Q: The target is an MGMT family protein from a Thermoproteota archaeon, possibly a single domain of it: MYVKLARHPREKFWSALLLISAIPRGRVTTYGELARALGTSPRAAGNYASRNPFPLIVPCHRVIRSDMRIGGYSYGPIVKASILMAEGIHVEFDTGKVDPSKVVRAEDLMRLRRVLGVVGYE

The starting binder is an antibody Fv: VH: EVQLVESGPALVKPTQTLTLTCSFSGFSPSDPVLIISWIRQPPGKALEWLALILDVLGFRYITYSSSLKTRLTISKDTSKSQVVLTMTNMDPVDTATYYCARVKVGKSDEDRGMDLWGRGTLVTVSS VL: QPVLTQPPSASGTPGQRVTISCSGSSSNLGKLYVSWYQQVPGTAPKLLIYGDNKRASGVPDRFSGSKSATSASLAISGLQSEDEADYYCAATGSYTLNFVVFGGGTKLTVL

Where do they meet?

A: The site is a largely hydrophobic target helix, Pro77 to Ala86, and nearby loops carrying Leu56, Tyr75, Phe93 and Asp94. The binder's heavy chain (HC) covers much of the helix plus Leu56 and Tyr75, while its light chain (LC) gathers around Phe93. Numbering is sequential along each chain. All structures and binding effects here are computed, so they are plausible estimates rather than measurements.

Q: What happens with HC V105I in CDR-H3 and LC K31R in CDR-L1?

A: The variant ranks worse than the start. HC Ile105 settles against target Ile78, which valine only grazes, and LC Arg31 keeps lysine's salt bridge to target Asp94. Neither contact explains the drop.

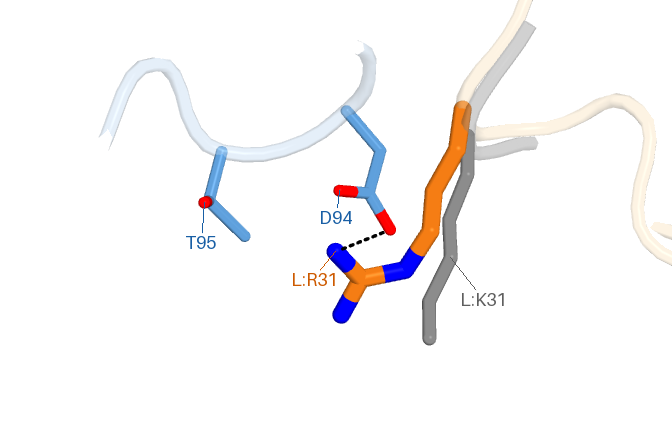
LC K31R near target Asp94 and Thr95, with the old side chain gray, the new one orange and target residues blue. Throughout, dashed lines are the polar contacts of just the one model drawn; the description keeps to bonds found in a majority of the models.

Q: And HC V56F, in CDR-H2?

A: It scores about level with the start, which remains the running best. The ring keeps valine's contacts with target Leu56, Tyr75, Val79 and Ile83 and adds Pro55 and Tyr73. Other binder residues lose touch with target Tyr75, Met85 and Ala86, perhaps cancelling the gain.

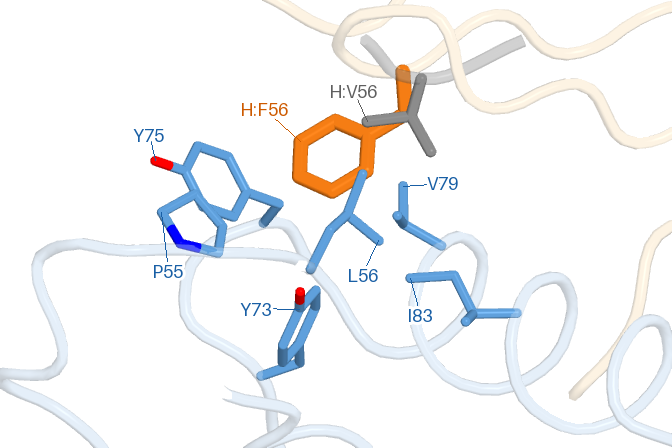
HC V56F among target Pro55, Leu56, Tyr73, Tyr75, Val79 and Ile83.

Q: What about HC L54F in CDR-H2 with LC Y95R in CDR-L3?

A: Computed binding goes down sharply, and the binder cannot be placed reliably. Beforehand, HC Leu54 rests on target Val79, while LC Tyr95 lies along target Phe93 to Gly96 and hydrogen-bonds to Arg69. Crowding the helix or bringing a positive charge near target Arg69 could each be responsible.

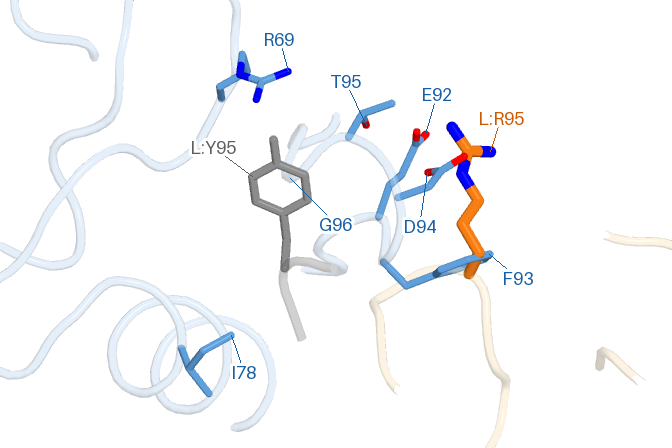
LC Y95R laid onto the earlier pose, near target Arg69 and Glu92 to Gly96.

Q: How does LC G93L, in CDR-L3, fare?

A: It scores below the running best. Leucine leans on target Phe93, which glycine hardly reaches, but HC Val56 loses target Leu56, and HC Tyr61 loses target Met85 and Ala86. A long side chain here may tilt the heavy chain away.

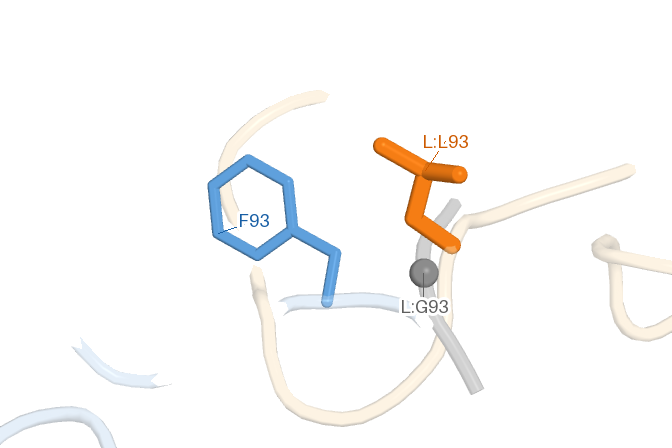
LC G93L beside target Phe93.

Q: And HC P32F in CDR-H1 with LC F99K in CDR-L3?

A: The pair is predicted to weaken binding greatly, leaving no trustworthy pose. HC Pro32 originally meets target Tyr75, and LC Phe99 meets target Phe93. Losing either proline's rigidity or the aromatic pairing might matter, but the two cannot be separated.

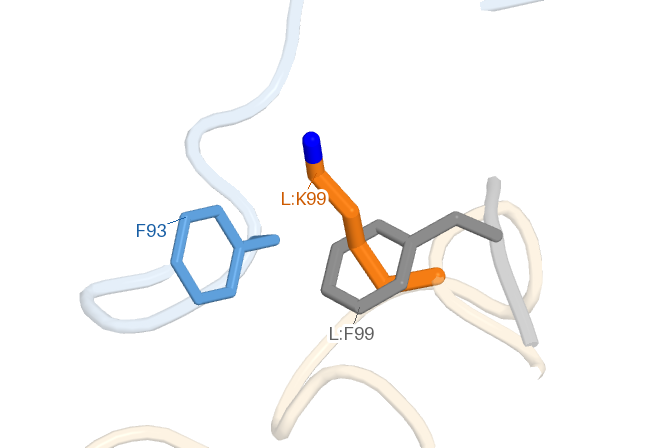
LC F99K beside target Phe93.

Q: What does HC F59W do in CDR-H2?

A: It is predicted to impair binding. Phenylalanine sits on target Ile83 and Ala86, whereas tryptophan meets target Leu56 instead. The larger ring probably fits poorly against that end of the helix.

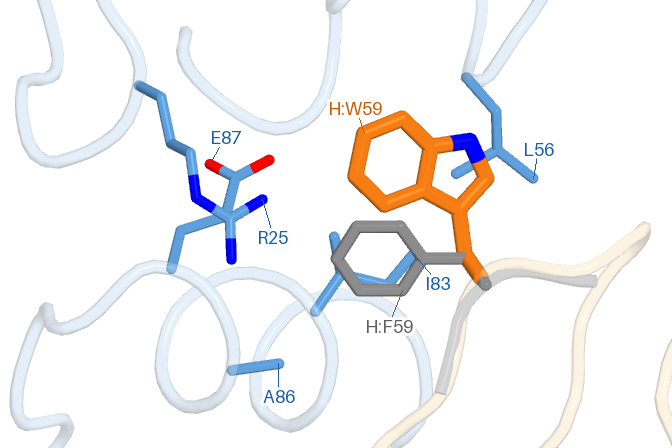
HC F59W with target Arg25, Leu56, Ile83, Ala86 and Glu87.

Q: How about HC K107N, in CDR-H3?

A: This ranks worse than the running best. Both side chains merely brush target Ser74 to Pro77, so the contacts do not show why losing length and charge matters.

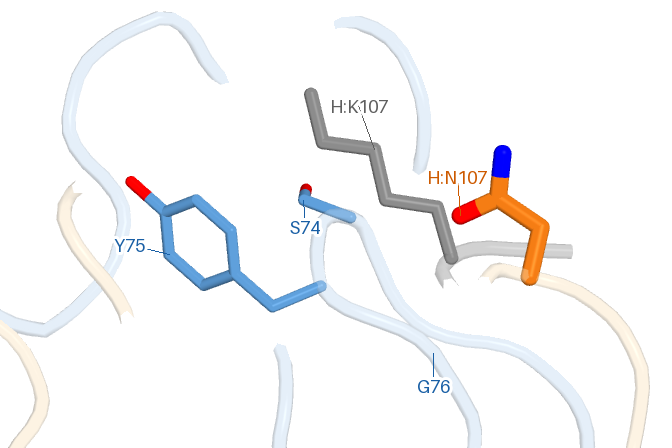
HC K107N near target Ser74, Tyr75 and Gly76.

Q: And LC S94R, in CDR-L3?

A: Computed binding goes up, making this the running best. Both residues form a backbone-to-backbone hydrogen bond with target Phe93. Elsewhere, HC Lys107 gains a hydrogen bond to the backbone of target Ser74. Arginine may also suit the nearby acidic target Asp94, though no salt bridge appears.

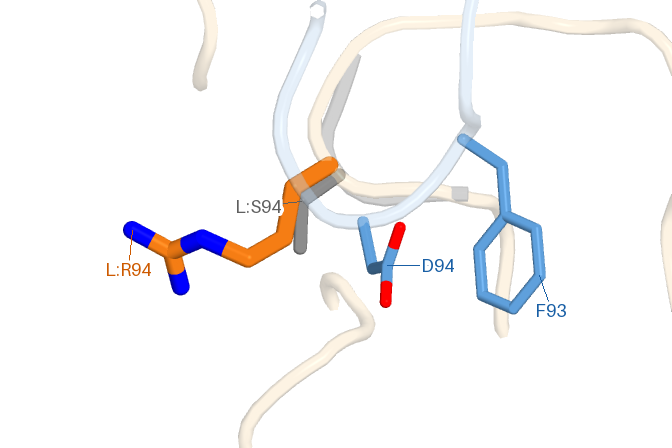
LC S94R beside target Phe93 and Asp94.

Q: What comes of HC E110P, in CDR-H3?

A: It scores above the running best and is carried forward with LC S94R. Glutamate has no stable contact, while proline nestles against target Pro77 and Ile78. A compact nonpolar ring plausibly suits this hydrophobic start of the helix. Among other shifts, HC Leu57 gains target Tyr75, and the hydrogen bond from HC Lys107 disappears.

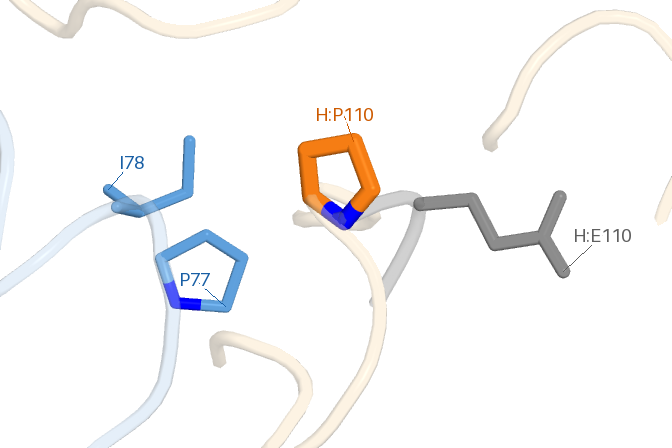
HC E110P beside target Pro77 and Ile78.

Q: And HC P110V, at the same position?

A: Computed binding goes down, so proline stays. Valine loses the hold on target Pro77 and Ile78, although CDR-H2 gains helix contacts. Being nonpolar seems insufficient here, and proline's shape or backbone restraint may be what counts.

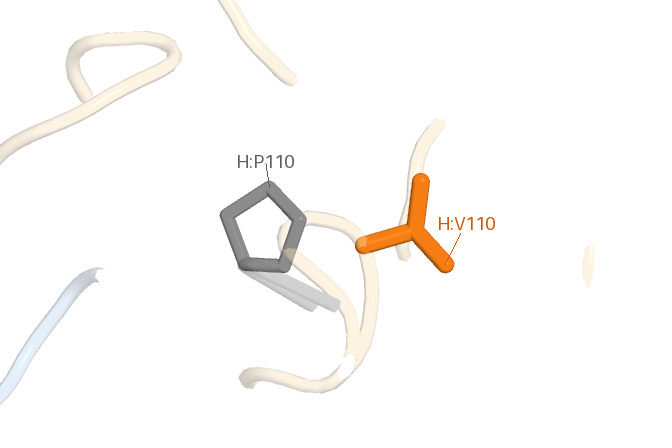
HC P110V, with the old binder laid onto the new pose.

Q: What about HC R112L in CDR-H3 with LC R94P?

A: The variant ranks far worse and has no dependable pose. In the running best, HC Arg112 touches target Ile78, and LC Arg94 touches target Asp94 while bonding to the Phe93 backbone. Proline lacks an amide hydrogen and could disrupt that pairing, but the HC change may contribute too.

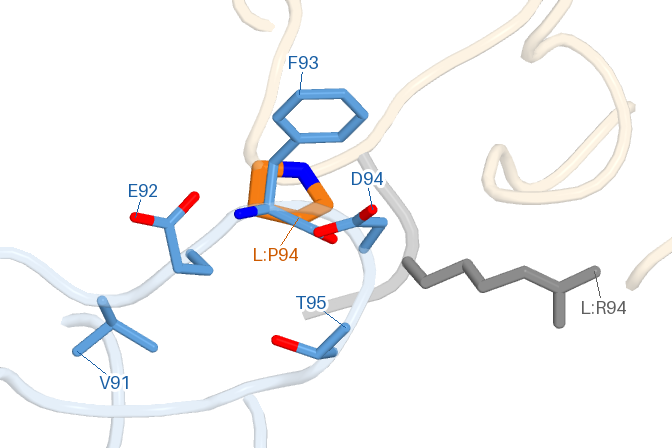
LC R94P laid onto the earlier pose, along target Val91 to Thr95.

Q: And HC V56P with LC R94V?

A: Together they score far below the running best. LC Val94 retains the backbone bond and the contact with target Asp94, but has no positive charge. HC Pro56 trades target Leu56 and Tyr75 for Val79 and Ile83, and neighbouring contacts shift. A reshaped CDR-H2, the lost charge or both could be at fault.

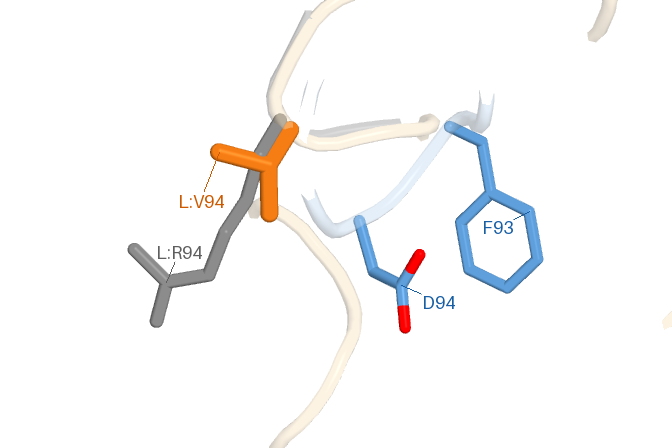
LC R94V beside target Phe93 and Asp94.

Q: How do LC K31I and LC G93M fare?

A: They are predicted to weaken binding. LC Ile31 still touches target Asp94, without lysine's complementary charge. LC Met93 presses on target Phe93, but LC Leu32 loses that ring and HC Tyr61 loses target Ala86. This echoes LC G93L, although neither change is isolated here.

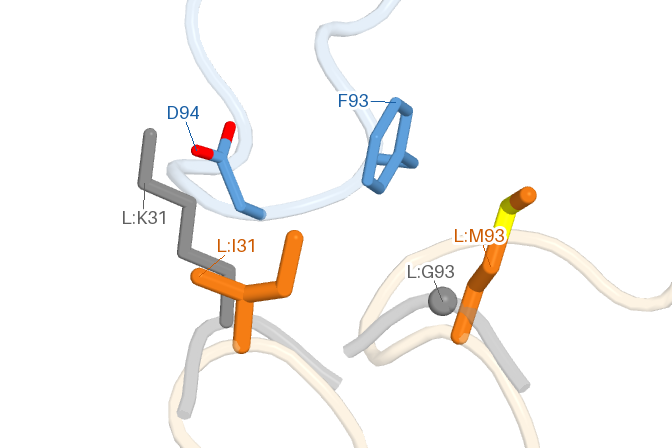
LC K31I and LC G93M with target Phe93 and Asp94.

Q: What does HC K107I do?

A: Computed binding goes down steeply. Isoleucine touches target Tyr75, as lysine now does, but HC Pro32 and Val33 both lose that ring, and HC Val33 also loses target Val79. Given the asparagine result, lysine's long, flexible, charged chain may be what fits this edge.

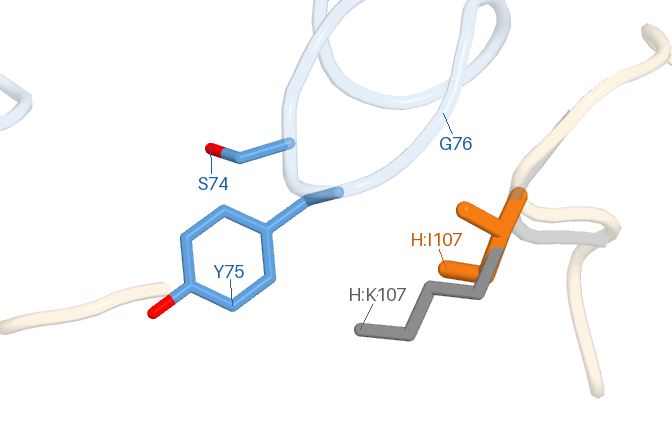
HC K107I near target Ser74, Tyr75 and Gly76.

Q: And LC L97F, in CDR-L3?

A: Predicted binding is essentially unchanged, and leucine stays. Either side chain rests on target Ile78. LC Tyr95 gains target Ile70 and Phe93, but other binder residues lose helix contacts, so the extra bulk seems only to redistribute the packing.

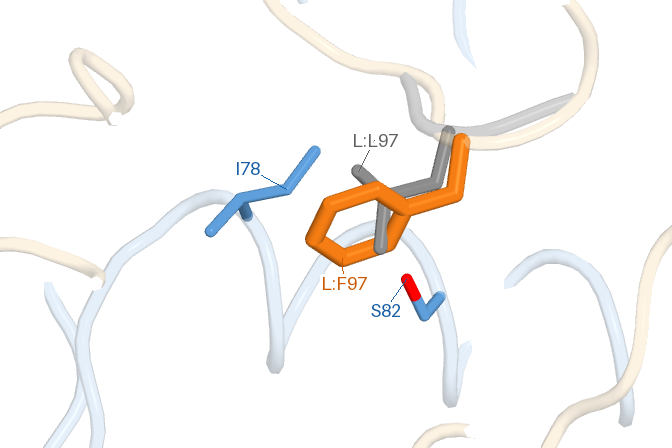
LC L97F near target Ile78 and Ser82.

Q: What about HC V56F with LC G93P?

A: The pair is predicted to improve binding, and both changes join the running best. HC Phe56 keeps target Leu56 and Tyr75 and adds Tyr73, Val79 and Ile83, while HC Leu57 moves to target Pro55. LC Pro93 meets target Phe93 more fully than glycine, perhaps without the crowding of longer side chains. HC V56F alone makes little difference in the starting design, so the gain may need proline or the combination.

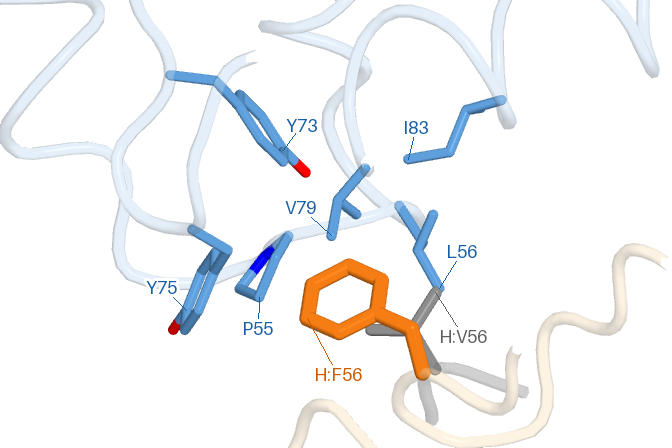
HC V56F among target Pro55, Leu56, Tyr73, Tyr75, Val79 and Ile83.

Q: And LC K31R by itself?

A: It ranks about the same, so lysine stays. Both residues touch target Phe93 and Asp94, and arginine's added salt bridge to Asp94 brings no clear benefit. That hints at HC V105I as the liability in the first variant, though the background differs.

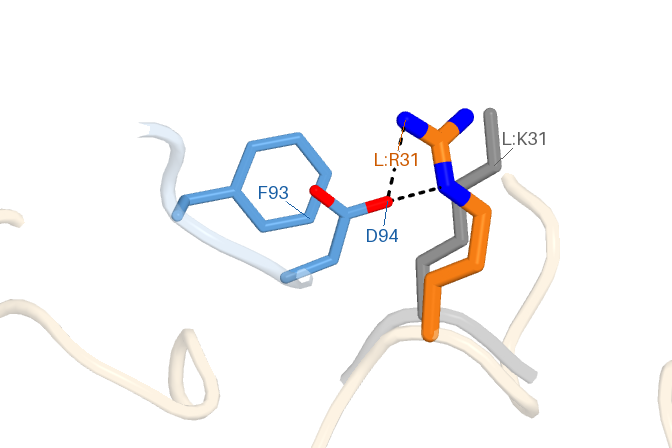
LC K31R beside target Phe93 and Asp94.

Q: Which design is best overall?

A: The one carrying HC V56F, HC E110P, LC G93P and LC S94R. It ranks far better than the start, and its interface is predicted with confidence.

Its sequence is: VH: EVQLVESGPALVKPTQTLTLTCSFSGFSPSDPVLIISWIRQPPGKALEWLALILDFLGFRYITYSSSLKTRLTISKDTSKSQVVLTMTNMDPVDTATYYCARVKVGKSDPDRGMDLWGRGTLVTVSS VL: QPVLTQPPSASGTPGQRVTISCSGSSSNLGKLYVSWYQQVPGTAPKLLIYGDNKRASGVPDRFSGSKSATSASLAISGLQSEDEADYYCAATPRYTLNFVVFGGGTKLTVL

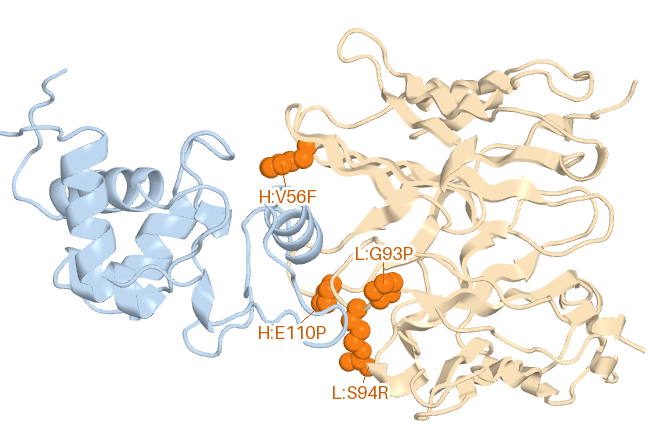
The final complex, with the target pale blue, the binder pale orange and side chains that differ from the start as orange spheres.

Q: What does this target want from a binder?

A: The predictions favor closely fitted nonpolar cover for the helix and its neighbouring loops. HC Phe56 spans target Leu56, Tyr73, Tyr75, Val79 and Ile83, HC Leu54 meets target Val79, and the aromatic HC Phe59 and Tyr61 cover the helix's far end. HC Pro110 sits on target Pro77 and Ile78, where LC 97 accepts leucine or phenylalanine. HC Pro32, Val33 and Lys107 surround target Tyr75.

At target Phe93, they favor a compact proline at LC 93, seen only alongside HC Phe56, and backbone hydrogen bonds from LC Arg94 and Tyr95. Positive side chains at LC 31 and 94 lie against target Asp94.

They disfavor tryptophan at HC 59, valine at HC 110, asparagine or isoleucine at HC 107, and long side chains at LC 93. Proline at HC 56 or LC 94, and positive residues replacing LC Tyr95 or Phe99, also look risky, although those warnings come only from paired changes.